Biochemist: The target is thiosulfate sulfurtransferase like domain containing 1: MAGGSRAPSPAPTVSLPELRSLLASGQARLIDVRSREEVAAGTIPGALNIPVSELESALQMEPAAFQALYSAEKPKREDENLIFFCQVGKRGSQATQLARGLGYTGARNYAGAYREWLEKDG

The starting nanobody, numbered sequentially, is: QVQLVESGGGLVQAGGSLRLSCAASGIISSILMLGWYRQAPGKERELVAGIVVIRDRIYYADSVKGRFTISRDNAKNTVYLQMNSLKPEDTAVYYCAAELIEHPAQPYWGQGTQVTVSS

Predicted structure:
Amino acid sequence: MAGGSRAPSPAPTVSLPELRSLLASGQARLIDVRSREEVAAGTIPGALNIPVSELESALQMEPAAFQALYSAEKPKREDENLIFFCQVGKRGSQATQLARGLGYTGARNYAGAYREWLEKDG
Amino acid sequence: QVQLVESGGGLVQAGGSLRLSCAASGIISSILMLGWYRQAPGKERELVAGIVVIRDRIYYADSVKGRFTISRDNAKNTVYLQMNSLKPEDTAVYYCAAELIEHPAQPYWGQGTQVTVSS
């Protein structure tokens, strides 16, 4: 196992205080990767819902198709604060690694996720 | 794997109507959107209408709202674009396209059908 013996590196993360700062300054693009059913019960204000199952296709489609599907501008690969989250952190980590593999090198996981957001009153 | 075949294009005078069809065949996984794009010479391709299947919605570009209607016949795996009140600026090659969940090297495209609107 010479070149492949290490566990995969964890996705880069963002803390709740940094997330609040980025949202307040308009510098964050926040993506909720939970299912549509989960998001119907509530999400972080301003978040775009893209379930993790369709995220790879979403980030590779033409910008006009993205706009039609999600009613939002497609993230640019150079965006610095593309932030993914889910309910408890796992899908958000998966989404972050997927996006970084597609060239979104500014992608990070809000690992506290929606559970932390609700516990801490946003 | 997925094949899309457009038909129904042609020459029509301004104010006229055409109906485009797109027949889909092959193995089709879960669908995000079925759409019609158009491309005029020297211009970028634009999405003009789409059935956003995953969200149960229909999308139209502003330039065609009220004039174009997209619909689907699931039994025939066919998508239609009814184009009314055609204008010379609608002249383009029209392409059917499918966005699928599990196929990241997409969209799947048809070969295109020419629509020419004379003044």

Structural biologist: All structures and outcomes here come from computation, not experiment.

Biochemist: Good or bad for predicted binding: Ile101Lys + Gln106Arg?

Structural biologist: Neither; the starting design remains the reference. In CDR3, Lys101 preserves isoleucine's packing against target Glu54 and backbone hydrogen bond to target Ser57. Arg106 loses glutamine's hydrogen bond to that serine, at no evident net cost.

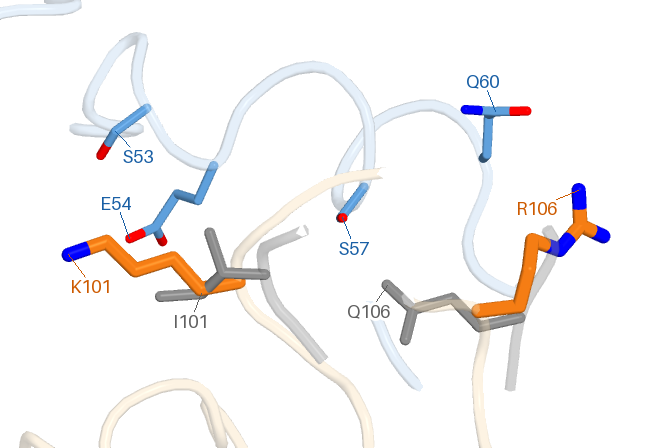
Ile101Lys + Gln106Arg near target Glu54 and Ser57, with old side chains gray, new ones orange and target residues blue. Only one of the repeated predictions is pictured each time, with dashes for its possible hydrogen bonds; some don't hold up in repeat predictions, and the text doesn't count them.

Biochemist: Would Tyr59Leu + Pro104Asn, if built, be expected to beat the reference?

Structural biologist: Probably not; it should fall far short, with no reliable binding mode. Tyr59 in CDR2 normally rests on target Ala68, and Pro104 in CDR3 on target Glu56. Losing the ring's flat face or proline's rigidity could be responsible.

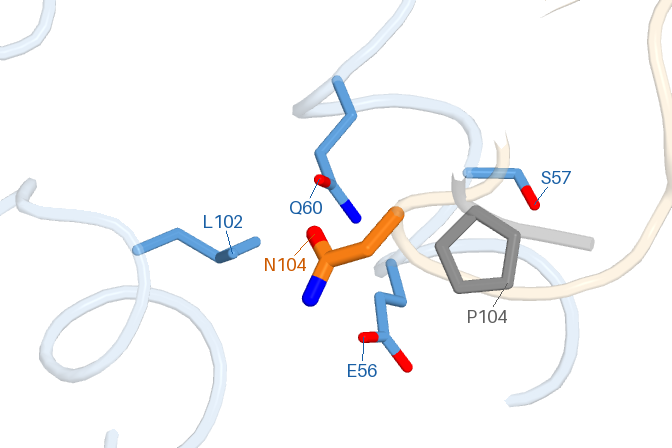
Pro104Asn overlaid on the earlier pose, near target Glu56, Ser57 and Gln60.

Biochemist: Rate Leu32Phe + Ile54Val for predicted affinity: positive, negative or null?

Structural biologist: Strongly negative, most likely, and the placement becomes uncertain. Leu32 in CDR1 sits against target Glu54 and Leu69, and Ile54 in CDR2 against target Arg36. Phenylalanine may crowd the first spot, or valine underfill the second.

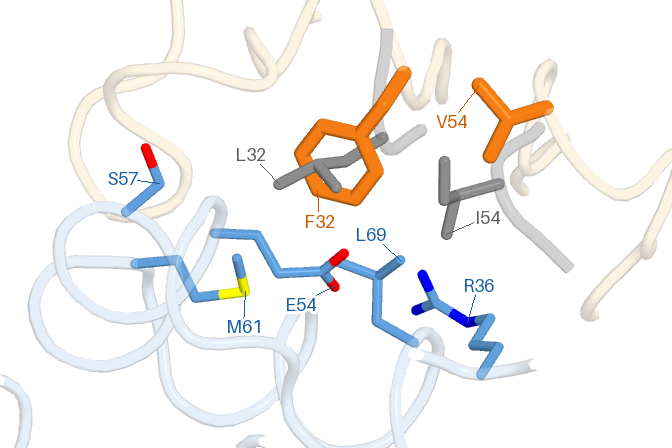
Leu32Phe + Ile54Val overlaid on the earlier pose, near target Arg36, Glu54 and Leu69.

Biochemist: Is Leu32Lys + Leu100Met good or bad?

Structural biologist: Very bad, by prediction, with no convincing complex. Lysine would bring a charge beside the target's hydrophobic Leu69. Leu100 in CDR3 bonds to target Ser57 through its backbone, which methionine could also do, so I suspect the lysine more.

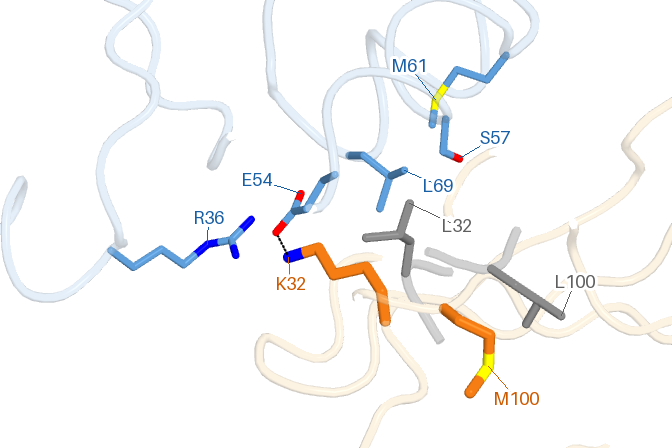
Leu32Lys + Leu100Met near target Glu54, Ser57 and Leu69.

Biochemist: Assuming Ile54Phe + Arg55Ala were made, would it be predicted to bind better?

Structural biologist: Yes, by a wide computed margin; it becomes the reference. Phe54 keeps the contact with target Arg36 and also reaches Leu69. Ala55 gives up arginine's hydrogen bonds to the backbone of target Asn49 and Leu69, but removes a positive charge close to Arg36. Fuller packing and less repulsion may both help.

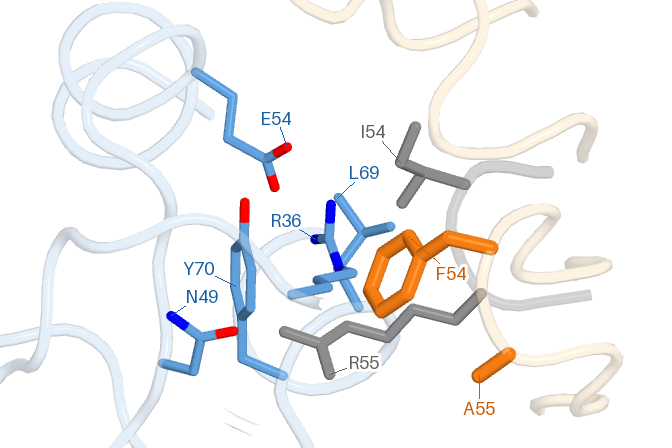
Ile54Phe + Arg55Ala near target Arg36, Asn49 and Leu69.

Biochemist: How would you rate Met33Ile + Ile101Gln?

Structural biologist: Strongly negative in the prediction, which finds no dependable pose. Met33 in CDR1 lies along a target helix at Ala65, Ala68 and Leu69, where isoleucine's early branch may fit badly. Gln101 also changes the packing on target Glu54, though lysine was tolerated there.

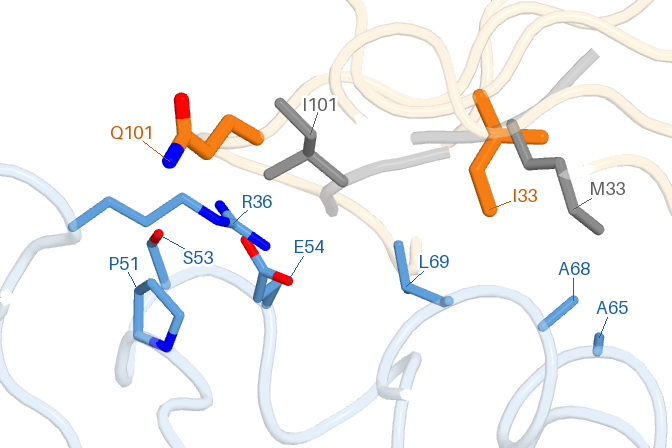
Met33Ile + Ile101Gln near target Glu54, Ala65, Ala68 and Leu69.

Biochemist: Good or bad: Met33Trp + Arg57Trp?

Structural biologist: Predicted to be very bad, without a credible docking position. Arg57 in CDR2 hydrogen-bonds to target Ser71 and the backbone of Ala68 and Leu69. Tryptophan can hardly reproduce that network, and at position 33 it may be too bulky for the helix face.

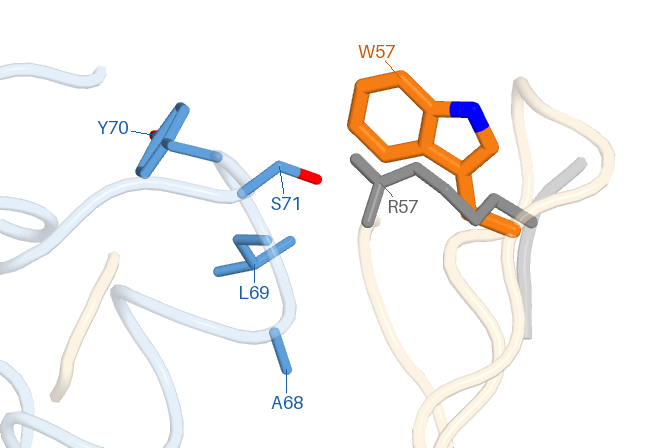
Arg57Trp overlaid on the earlier pose, near target Ala68, Leu69 and Ser71.

Biochemist: Is Leu32Asn + Arg57Asn expected to outperform the reference?

Structural biologist: No; it should trail badly, and its orientation is unresolved. Asparagine at 32 offers target Leu69 little hydrophobic surface, and at 57 it is probably too short for arginine's hydrogen bonds.

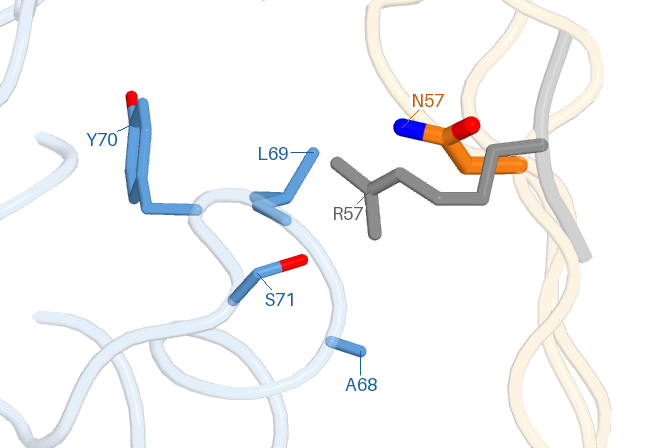
Arg57Asn overlaid on the earlier pose, near target Ala68, Leu69 and Ser71.

Biochemist: Positive, negative or null: Leu32Ser + Glu102Lys?

Structural biologist: Strongly negative, as modelled, with no trustworthy arrangement. Serine would leave much of leucine's space beside target Glu54 and Leu69 empty. Glu102 in CDR3 only grazes target Ser57, but its charge reversal could matter too.

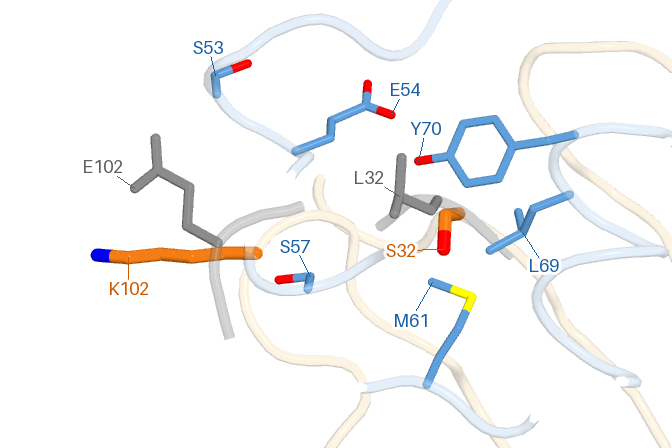
Leu32Ser + Glu102Lys near target Glu54, Ser57 and Leu69.

Biochemist: Is Phe54Leu + Leu100Gln good or bad for computed binding?

Structural biologist: Very bad; no clear pose emerges. Leucine may not span target Arg36 and Leu69 as the ring does. Leu100 only brushes target Ser57 in this reference, although it might support its own loop.

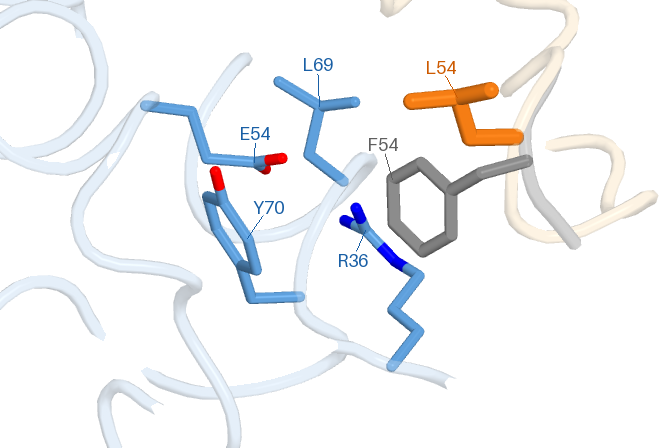
Phe54Leu near target Arg36 and Leu69.

Biochemist: If built, would Met33Ala + Tyr59Trp come out ahead?

Structural biologist: It is expected to lag far behind, with no settled fit. Both original residues press on target Ala68. Alanine may leave a gap along that helix, while tryptophan may need more room than tyrosine has.

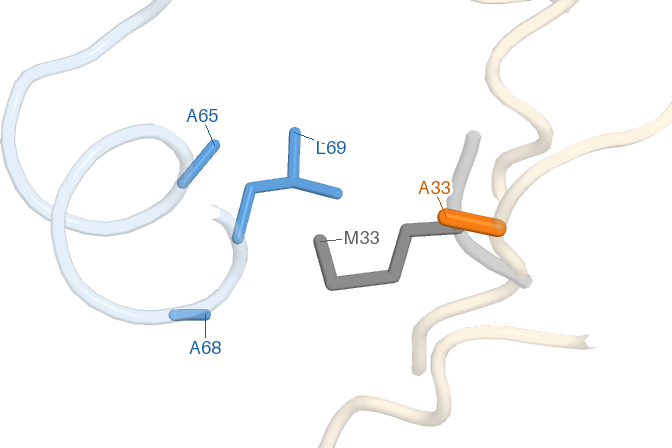
Met33Ala overlaid on the earlier pose, near target Ala65, Ala68 and Leu69.

Biochemist: How does Arg57Asn + Ile101His rate for predicted affinity?

Structural biologist: Strongly negative, most likely. Asn57 loses arginine's hydrogen bonds and merely skims target Leu69 and Ser71, suggesting that reach matters. His101 still meets target Glu54, but its backbone bond to target Ser57 is gone.

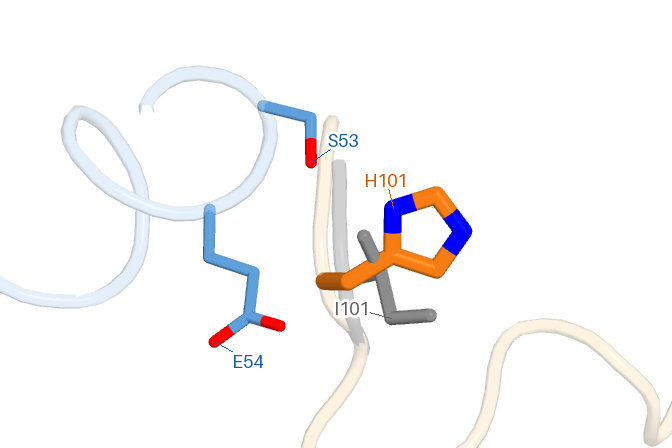
Ile101His near target Ser53 and Glu54.

Biochemist: Good or bad: His103Asp + Pro104Leu?

Structural biologist: Very good, by prediction, and both edits enter the reference. Proline touched target Glu56, with a backbone bond to Gln60. Leu104 instead nestles among target Glu54, Ser57, Ala58, Met61 and Leu69, its backbone bonding to Ser57. Asp103, like histidine, hardly meets that serine, so the leucine's burial is the likelier cause.

The gain comes despite lost contacts: binder Leu32 eases off target Leu69, framework Leu47 leaves target Ala64, and Ile101 loses its backbone bond.

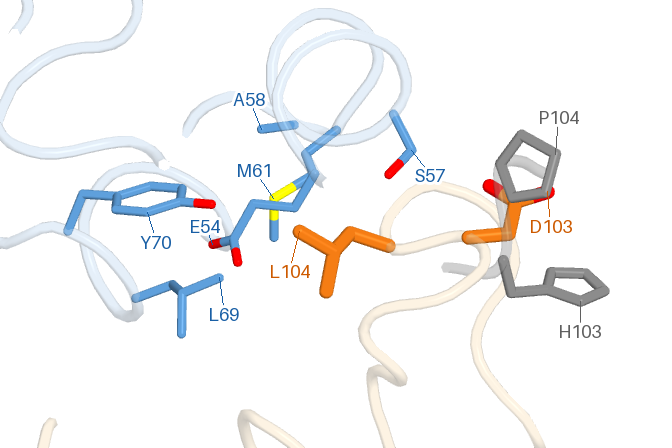
His103Asp + Pro104Leu near target Ser57, Ala58, Met61 and Leu69, with the old binder overlaid on the new pose.

Biochemist: Would Met33Leu + Glu102His beat that reference?

Structural biologist: Probably not; it is predicted to fall short. Leu33 retains target Ala65 and Ala68 but misses Leu69. His102 makes glancing contact with target Ser53 and Ser57, where glutamate had nothing steady, and binder Leu104 loses target Glu54. Thinner packing may explain the decline.

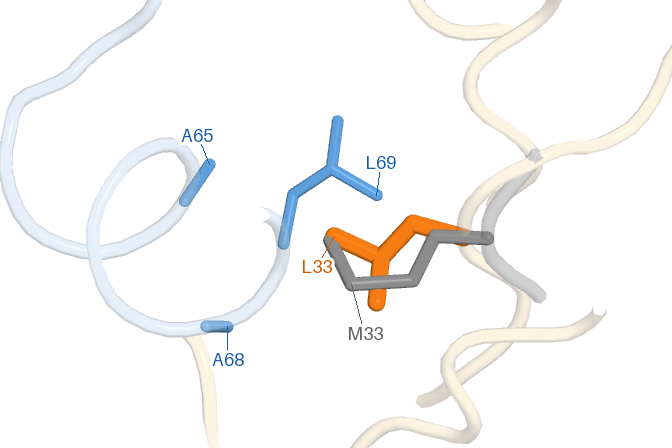
Met33Leu near target Ala65, Ala68 and Leu69.

Biochemist: Rate Arg57Lys + Tyr59Leu.

Structural biologist: Strongly negative, I expect, as the predicted pose is unreliable. Lysine keeps the charge but lacks arginine's forked group for bonding to target Ser71 and the nearby backbone. Leucine also removes the ring over target Ala68.

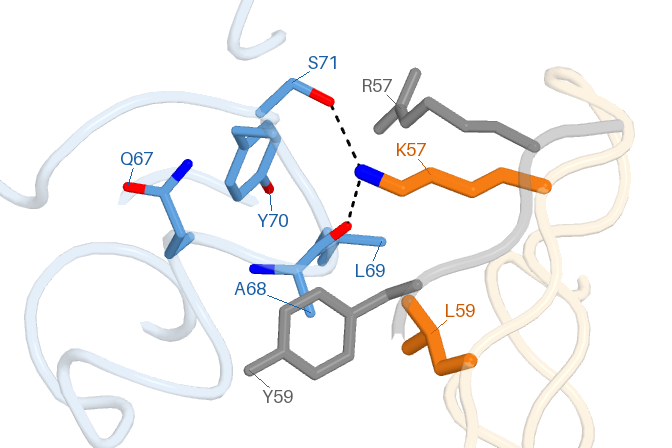
Arg57Lys + Tyr59Leu near target Ala68, Leu69 and Ser71.

Biochemist: Is Met33Leu + Glu99His good or bad?

Structural biologist: Good, as modelled, and it becomes the reference. In CDR3, Glu99 only grazed target Met61 and Ala65, whereas His99 packs against Met61, a surface that plausibly prefers a ring to a negative charge. Leu33 here keeps all of methionine's contacts, including target Leu69, so its effect seems to depend on the accompanying edit.

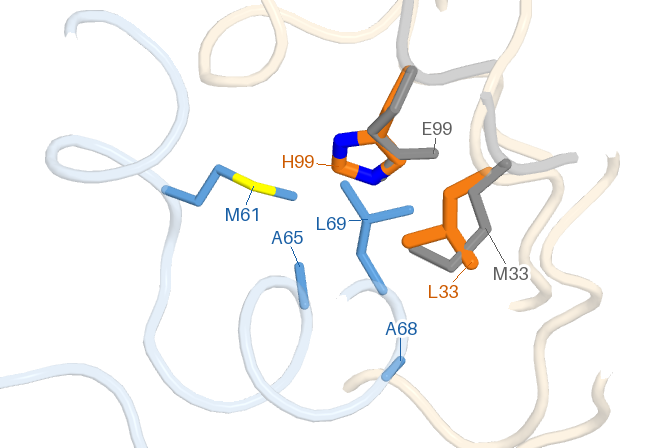
Met33Leu + Glu99His near target Met61, Ala65, Ala68 and Leu69.

Biochemist: Assuming Leu32Phe + Ala105Asn were built, would it be expected to bind better?

Structural biologist: No; the prediction is far worse, with no well-defined complex. Leu32 now sits only lightly against target Arg36, Glu54 and Leu69, so its contacts explain little. Ala105 in CDR3 lies against target Gln60, where asparagine might not fit.

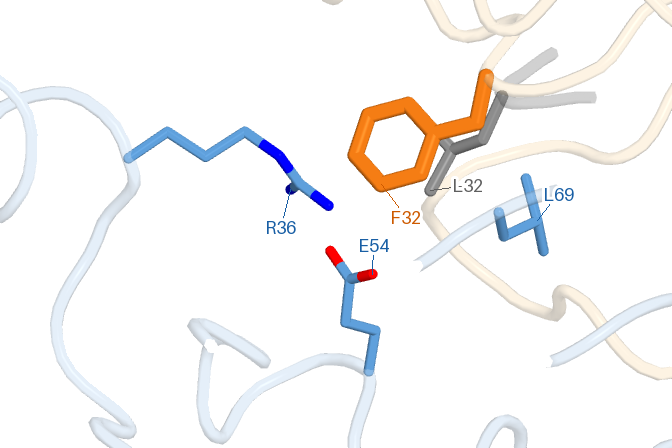
Leu32Phe near target Arg36, Glu54 and Leu69.

Biochemist: Which design is best overall?

Structural biologist: The one carrying Met33Leu + Ile54Phe + Arg55Ala + Glu99His + His103Asp + Pro104Leu, predicted to bind far better than the start, with a confidently modelled interface: QVQLVESGGGLVQAGGSLRLSCAASGIISSILLLGWYRQAPGKERELVAGIVVFADRIYYADSVKGRFTISRDNAKNTVYLQMNSLKPEDTAVYYCAAHLIEDLAQPYWGQGTQVTVSS

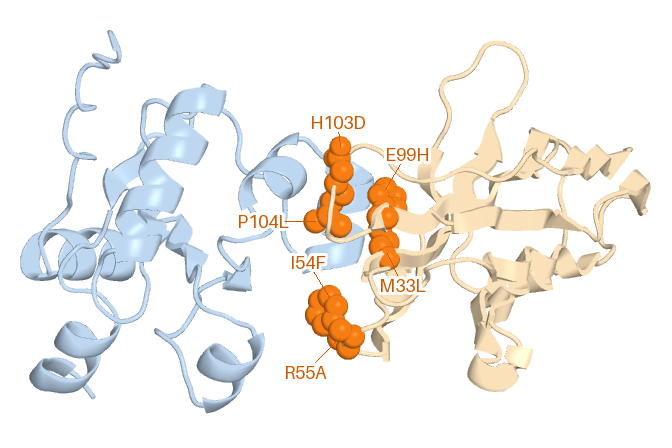
The final complex, target pale blue and binder pale orange, with side chains that differ from the start as orange spheres.

Biochemist: What does this target want from a binder?

Structural biologist: The predictions favor hydrophobic packing around target Leu69, supplied by binder Leu33, Val52, Phe54 and Leu104. Position 54 suits an aromatic ring that also covers target Arg36, and 104 an aliphatic chain reaching Ala58 and Met61. Around them, binder Tyr59 covers target Ala68, Leu47 regains Ala64, His99 meets Met61, Ile101 meets Glu54 and the small Ala105 sits on Gln60. Binder Arg57 supplies long-reaching hydrogen bonds to target Ser71 and the Leu69 backbone.

Every edit came paired, so individual blame is uncertain. Still, the predictions favor keeping binder Leu32, Arg57 and Tyr59, and avoiding very small, bulky or beta-branched side chains at 33 and a positive charge at 55, beside target Arg36.